# A minibinder against limonene-1,2-epoxide hydrolase

Target, limonene-1,2-epoxide hydrolase from Pseudomonadota: MALEQERFILDMLAAWGDGRDGSRPDIERIMATFADDAIWQLWVPGGPVIRGRDALRREIERQMSYVTHNRCTTRHIVSSERVVMTERDDYCVNNGVPMPHSMVAVYELDERGLICAWREYLDTADLAKKKGVPLEQVGGPNAGSTSTH

Starting binder, 89 residues: SVEKEAKKVVRQSSQTVNVLKDAIAEGDTPRGREDIEWILDVLRELLAKLQSLYKNHPGLDPKLRAQLKKMIKILKQAIKDAEEVLANR

Predicted complex (target, then binder):
Amino acid sequence: MALEQERFILDMLAAWGDGRDGSRPDIERIMATFADDAIWQLWVPGGPVIRGRDALRREIERQMSYVTHNRCTTRHIVSSERVVMTERDDYCVNNGVPMPHSMVAVYELDERGLICAWREYLDTADLAKKKGVPLEQVGGPNAGSTSTH
Amino acid sequence: SVEKEAKKVVRQSSQTVNVLKDAIAEGDTPRGREDIEWILDVLRELLAKLQSLYKNHPGLDPKLRAQLKKMIKILKQAIKDAEEVLANR
Repeated sequence: MALEQERFILDMLAAWGDGRDGSRPDIERIMATFADDAIWQLWVPGGPVIRGRDALRREIERQMSYVTHNRCTTRHIVSSERVVMTERDDYCVNNGVPMPHSMVAVYELDERGLICAWREYLDTADLAKKKGVPLEQVGGPNAGSTSTH
Repeated sequence: SVEKEAKKVVRQSSQTVNVLKDAIAEGDTPRGREDIEWILDVLRELLAKLQSLYKNHPGLDPKLRAQLKKMIKILKQAIKDAEEVLANR
């Protein structure tokens, strides 16, 4: 049912935090939404592709090492057979600087209803500007706030 | 060191003011109000840190102390501007 798939994705996004001080991502709840062989592309085109549960956990932990106050706000959500799409206005604090940013994300679900593919379409030039880094470092080891989404 | 912390907070403050200006320039969009509220919380924390650094460390490099004083003034105005936008929507 399309509404059930959309709620599943919204619940996963809520697990990333509520934007408040002291709010932390519920990593186990997030990880429970992924298929064993899930892939996550941090931005399209050309963003890093994170494959499999161990790598997905490591990436979430990497982002949490410098990001606080994480909040995913969904403006619009639509779905079709095993595909969900969200338009989001996300927020976090990255090394003490607010990082509001917007994207459209696509989530593909397997026959069990788990996320098997997740990719984000966003303006990497805008994000690099906000981070104060060259474009080629937009998702690198330094600030990486967009890589959380 | 206190000098490193003061330089870091000044940099964070300058970047945050720029983020706020972009959010205000977007006008009364569905996202704009939420962004301004979240940014305002950070500005208030930064202002408190700047004020503490300035008050408690009179021996800091004079150029850095001048930067702290200037940034305190900037943040106070930015907070006032943000609060006015939220009040007038």

The site centres on a target strand carrying Val97, Pro98 and Pro100, flanked by Tyr91, the charged Arg71 and Asp89, and a helix bearing Lys129, Lys130 and Lys131. The binder lays its first two helices across this surface.

All structures and binding outcomes here are computed by a model, not measured. Each step mutates the reference, meaning the best design so far, and is compared with it.

## Helix 1 and the target's Val97

Q: What does Q15L do, replacing a binder glutamine that rests on the target's Val97?

A: Predicted binding is greatly improved, and this becomes the reference. Leu15 keeps Val97 and reaches target Lys131, while binder Val19 gains target Lys130. Leucine probably suits the nonpolar surface formed by valine and the lysine's carbon chain.

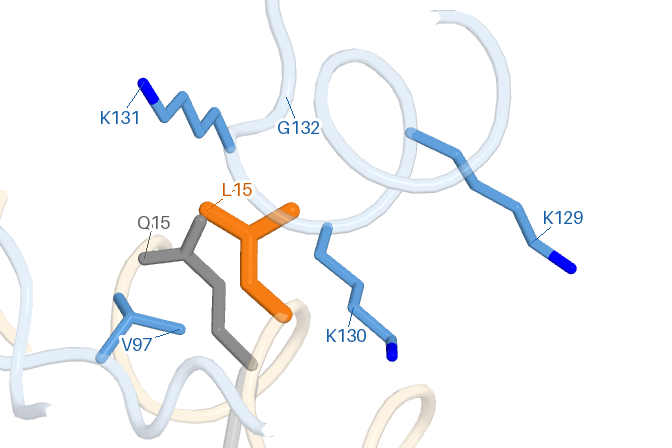
Q15L near Val97 and Lys131, with the old side chain gray, the new one orange and target residues blue. Throughout, dashed lines are the polar contacts of just the one model drawn; only those that persist from model to model count as bonds in the text.

Q: Leu15 touches target Val97 and Lys131, and binder Asp22 forms a salt bridge with target Lys129, near Asp126. What about L15V with D22E?

A: Predicted affinity is much lower, and the binder cannot be placed reliably. Valine may be too short, but this step cannot separate the mutations.

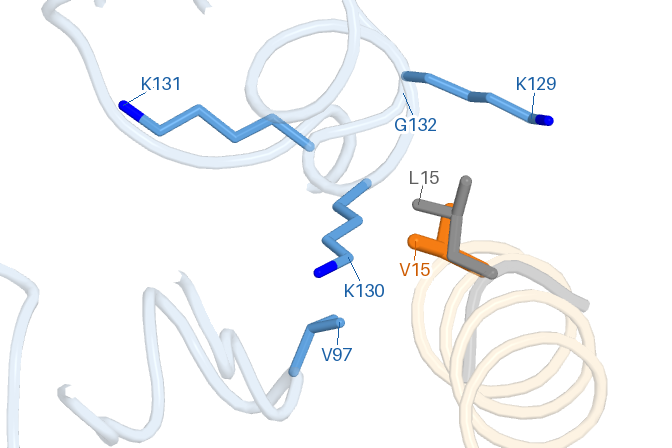
L15V beside target Val97 and Lys131.

Q: How does Q12W fare, where glutamine touches target Val97 and hydrogen-bonds to the Asn95 backbone?

A: The modelled interaction gets weaker. Tryptophan retains both interactions and adds packing against target Asn95 and Gly96, so the contacts do not explain the loss.

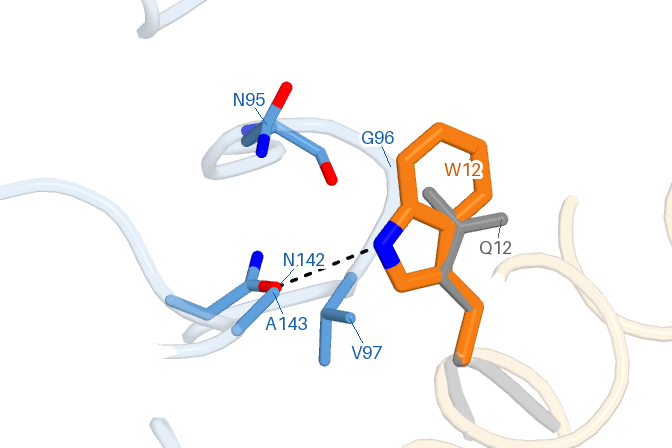
Q12W beside target Asn95, Gly96 and Val97.

## Both helices, around Pro98 and Tyr91

Q: Binder Arg11 has no steady partner, and Ile39 on helix 2 lies against target Pro98. What follows from R11K with I39L?

A: The pair is predicted to weaken binding greatly. Lys11 meets target Ala143 and Gly144, Leu39 keeps Pro98, and binder Arg31 gains target Pro100 and His101. Leucine's different branching may fit poorly, though neither mutation is isolated.

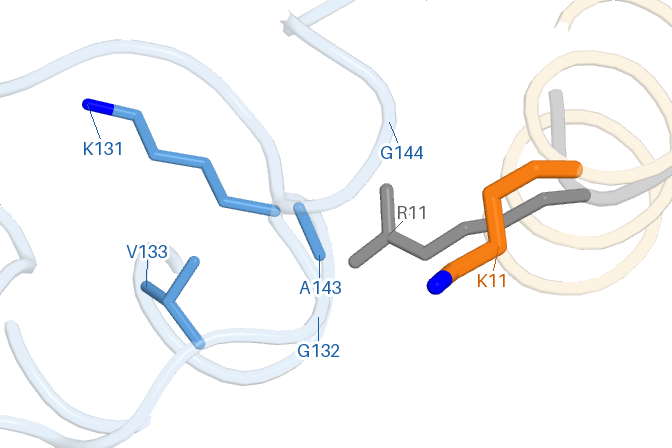
R11K near target Ala143 and Gly144.

Q: What does I39M alone do at that Pro98 contact?

A: Predicted binding is reduced. Methionine still touches Pro98, but binder Glu34 trades its salt bridge from target Arg71 to Arg75, and binder Arg31 nears the like-charged target Lys130. Compact isoleucine may seat the helix better.

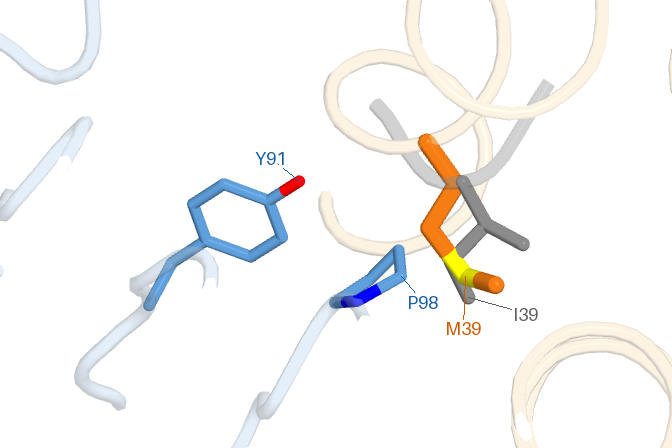
I39M beside target Tyr91 and Pro98.

Q: Trp38 on helix 2 covers target Gly19, Arg71 and Tyr91. What happens with W38F?

A: Predicted binding is essentially unchanged, and the reference stays. Phenylalanine keeps Arg71 and Tyr91, suggesting that the lost Gly19 contact matters little.

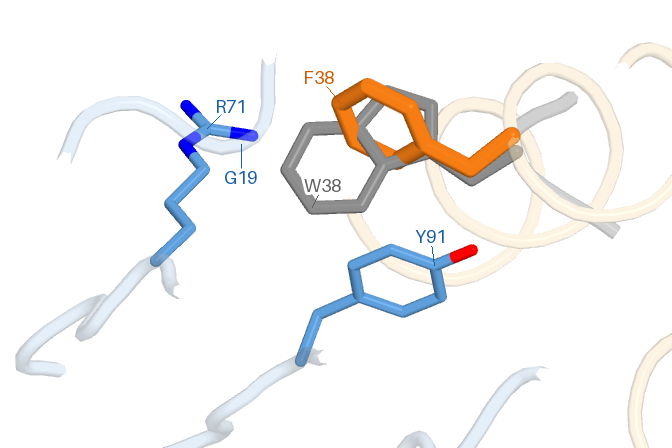
W38F with target Gly19, Arg71 and Tyr91.

Q: What about L15K with D35P, replacing the leucine on target Val97 and Lys131 and an aspartate on target Pro100?

A: This is a far poorer predicted binder, with no dependable bound arrangement. Lysine brings positive charge toward the target's lysines, and proline can distort helix 2; either could be responsible.

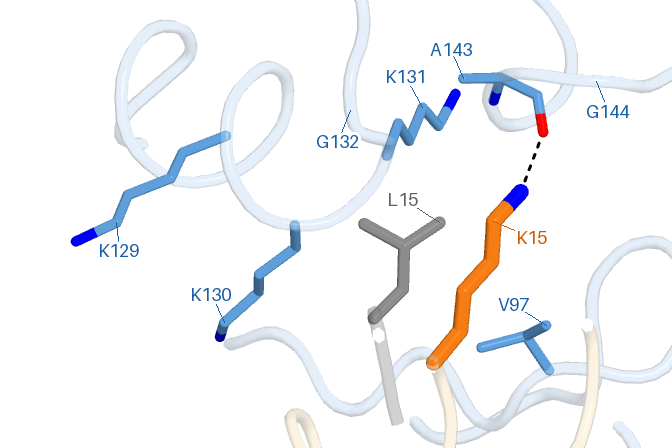
L15K near target Val97, Lys130 and Lys131.

Q: How does L15E, a negative charge at the same Val97 and Lys131 contact, compare?

A: The modelled interaction gets much weaker. Glu15 touches only Val97, and binder Val19 loses target Lys130. Despite the nearby lysines, this spot seems to favor nonpolar packing over opposite charge.

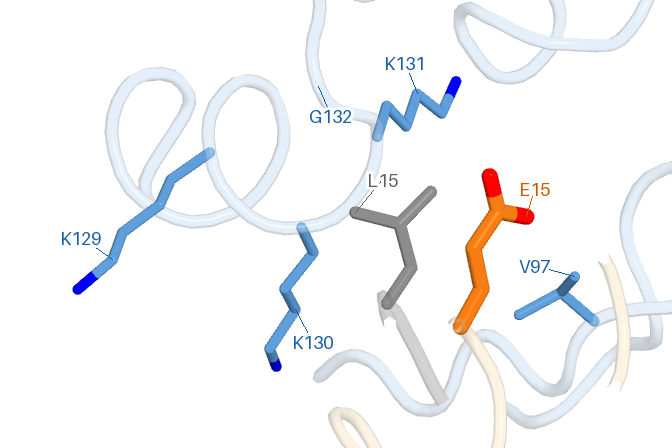
L15E near target Val97 and Lys131.

Q: Arg11 lacks a steady contact, while Val42 on helix 2 touches target Pro98. What do R11S and V42H do together?

A: Predicted affinity is lower. Ser11 remains unengaged, while His42 contacts target Val93, Gly96 and Pro98 and hydrogen-bonds to the Gly96 backbone. Burying a polar ring may cost more than it returns, although R11S could contribute.

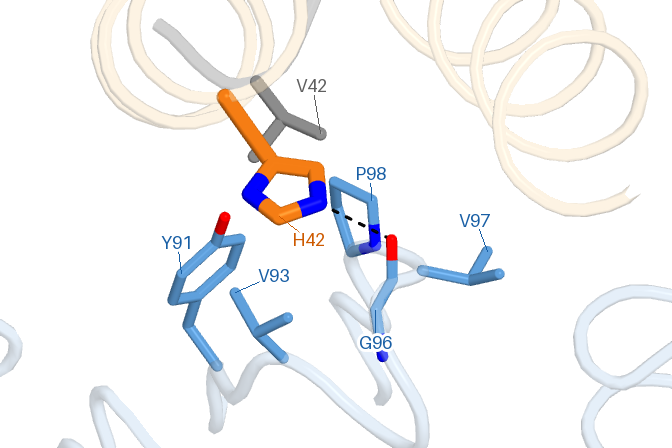
V42H among target Val93, Gly96 and Pro98.

Q: What does W38Y change, where tryptophan meets target Gly19, Arg71 and Tyr91?

A: Predicted affinity stays about level, and the mutation is not kept. Tyrosine reaches the same residues, so the larger ring system appears unnecessary.

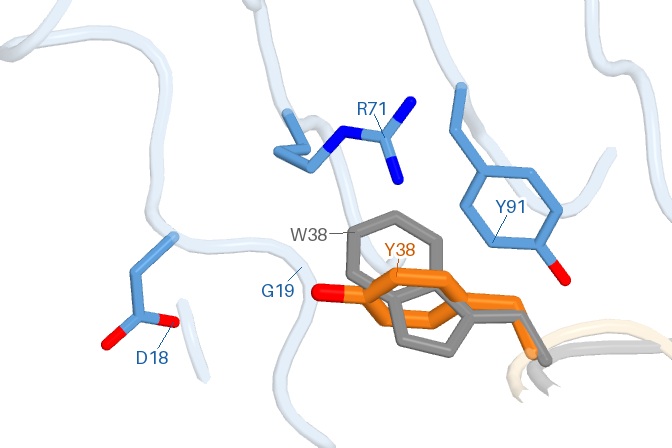
W38Y with target Gly19, Arg71 and Tyr91.

Q: Val19 on helix 1 sits against target Pro100 and Lys130. How does V19M fare?

A: Predicted binding is sharply reduced, and no reliable placement emerges. The longer methionine may not fit the space that valine occupies.

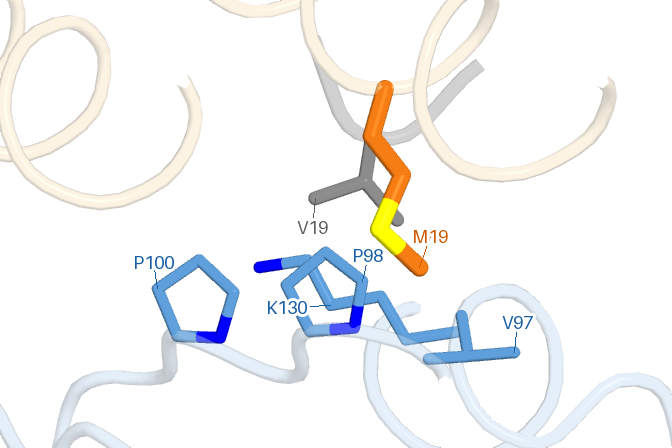
V19M near target Pro100 and Lys130.

Q: What about W38M with L75A, changing the tryptophan on target Gly19, Arg71 and Tyr91 and a helix 3 leucine with no steady target contact?

A: The modelled interaction gets stronger, and both mutations join Q15L in the reference. Met38 touches Arg71 and Tyr91, while Ala75 has no lasting target partner. Flexible methionine may settle better on Tyr91, but neither mutation can be credited alone.

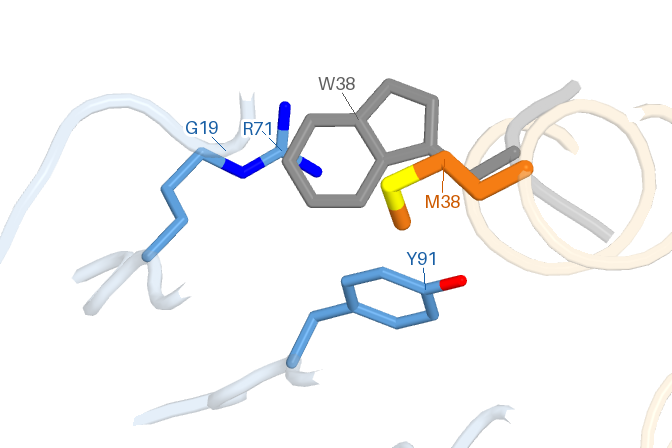
W38M beside target Arg71 and Tyr91.

Q: What does L15V do by itself, shortening the leucine that spans target Val97 and Lys131?

A: Predicted affinity is much lower. Valine keeps Val97 but misses Lys131, suggesting that reach matters as well as nonpolar character. This mutation could account for the earlier loss alongside D22E.

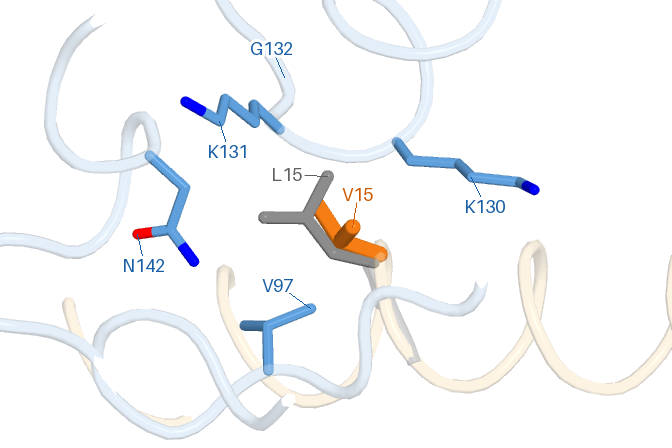
L15V near target Val97, Lys131 and Asn142.

## The rim, around Asp89 and Pro100

Q: In the current reference, Arg11 touches target Ala143 and hydrogen-bonds to the Gly132 backbone. Binder Arg31 forms a salt bridge with target Asp89 and hydrogen bonds to Ser102 and the Asp90 backbone. What do R11E and R31K do?

A: Predicted binding is about unchanged, so the reference stands. Glu11 touches target Gly144, and Lys31 rests on Asp89 without the salt bridge or hydrogen bonds. These polar links may add little because water competes for them.

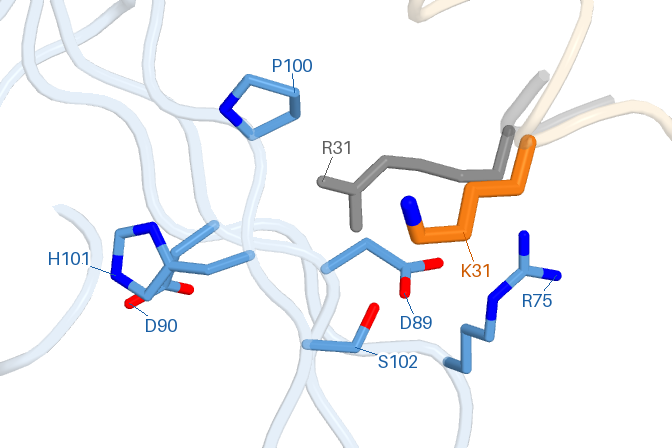
R31K near target Asp89, Asp90 and Ser102.

Q: What if R31K, at that Asp89 salt bridge, comes with I39Y, at the Pro98 contact?

A: The result is a much poorer predicted binder. Lys31 again touches Asp89, Tyr39 spreads over target Tyr91, Pro98 and Pro100, and binder Val19 loses target Lys130. Since R31K is tolerated in the previous step, the bulky tyrosine is the likelier cause.

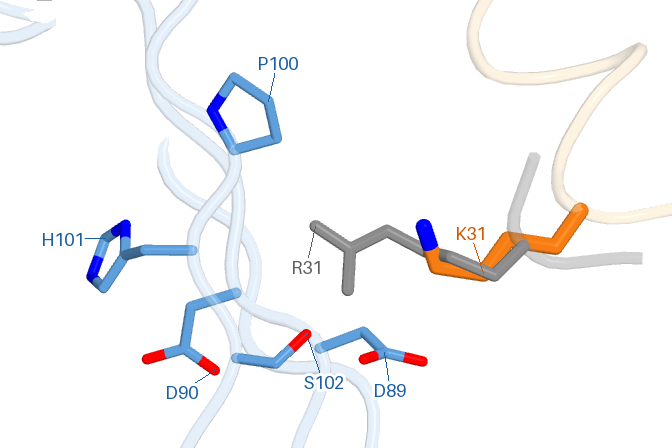
R31K beside target Asp89 and Pro100.

Q: What does K4L do to a helix 1 position with no steady target contact?

A: The modelled interaction is about as strong as before, and the mutation is not kept. Leu4 also finds no lasting partner, consistent with a position outside the interface.

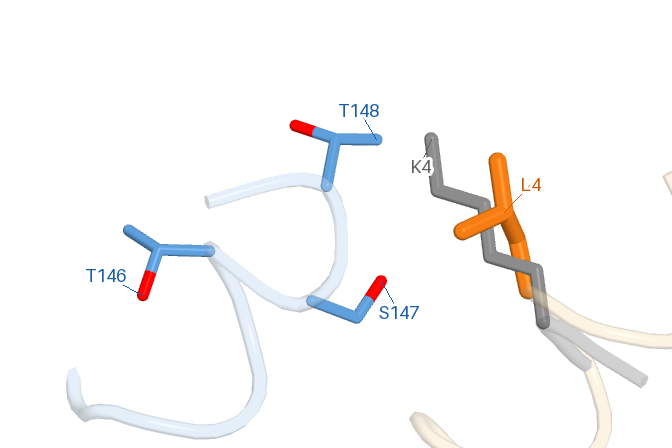
K4L with target Thr146, Ser147 and Thr148.

Q: How does R31V fare, replacing the arginine linked to target Asp89, Asp90 and Ser102?

A: Predicted affinity hardly moves, and the reference keeps Arg31. Val31 makes no steady contact, while target Arg71 leaves binder Met38 and pairs with binder Asp35. Arg31's links appear dispensable, or are offset by that new salt bridge.

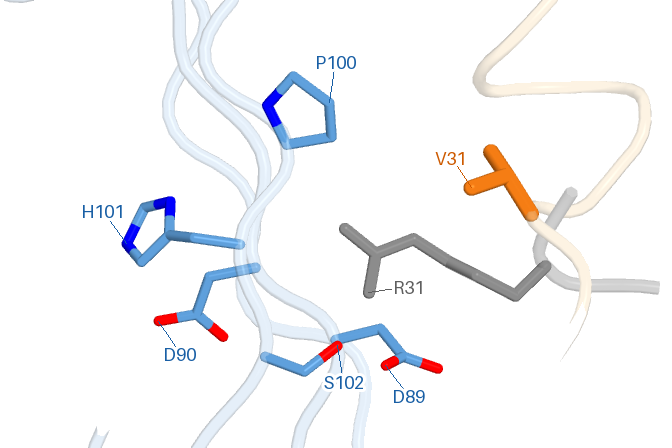
R31V near target Asp89, Asp90 and Ser102.

Q: What does A23T do, where a helix 1 alanine has no steady target contact?

A: It is predicted to strengthen binding and enters the reference. Thr23 only grazes target Pro100, and binder Met38 loses target Arg71. Threonine may fill a little space at the edge, but the contacts do not clearly explain the gain.

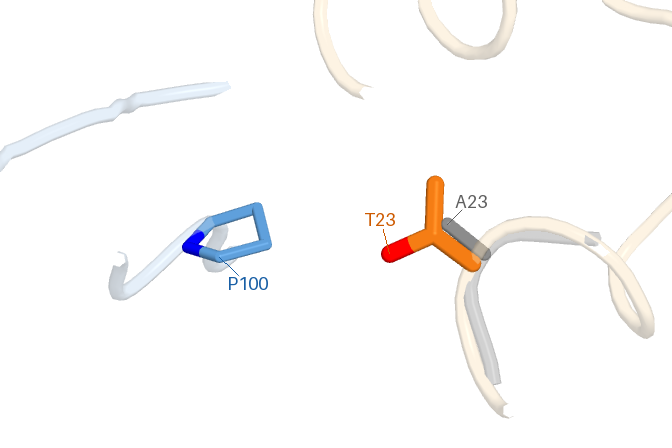
A23T beside target Pro100.

## The whole interface

The best design overall carries Q15L, A23T, W38M and L75A, and is a far better predicted binder than the start, with a confidently modelled interface.

Its sequence: SVEKEAKKVVRQSSLTVNVLKDTIAEGDTPRGREDIEMILDVLRELLAKLQSLYKNHPGLDPKLRAQLKKMIKIAKQAIKDAEEVLANR

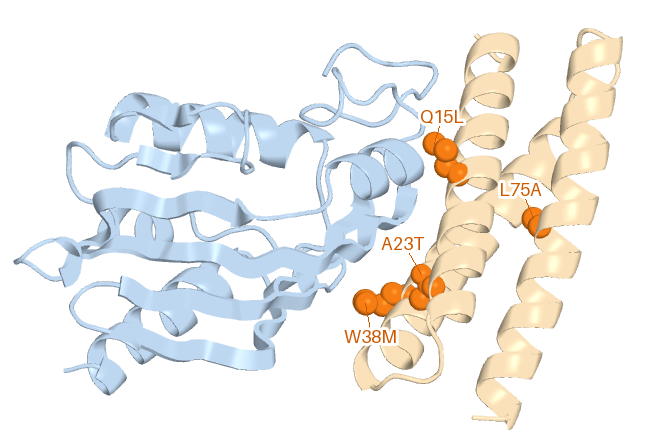
The final complex, with the target pale blue, the binder pale orange and side chains that differ from the start as orange spheres.

The predictions favor closely fitted nonpolar side chains along the target's Val97, Pro98 and Pro100. On the binder, that means leucine at 15, long enough to reach target Lys131, small valine at 19 and isoleucine at 39. Binder Gln12, Thr16 and Val42 complete this strip, and Thr23 is favored over alanine at its edge. Position 38, against target Tyr91, accepts aromatic rings or methionine, with methionine favored when accompanied by L75A.

Salt bridges surround the strip, including binder Asp22 to target Lys129 and binder Glu34 and Asp35 to target Arg71, though their individual worth is untested. Binder positions 4 and 31 tolerate the changes tried. The predictions disfavor charge or a shorter side chain at 15, extra bulk at 12 or 19, and reshaping at 39, even when the replacement touches more of the target.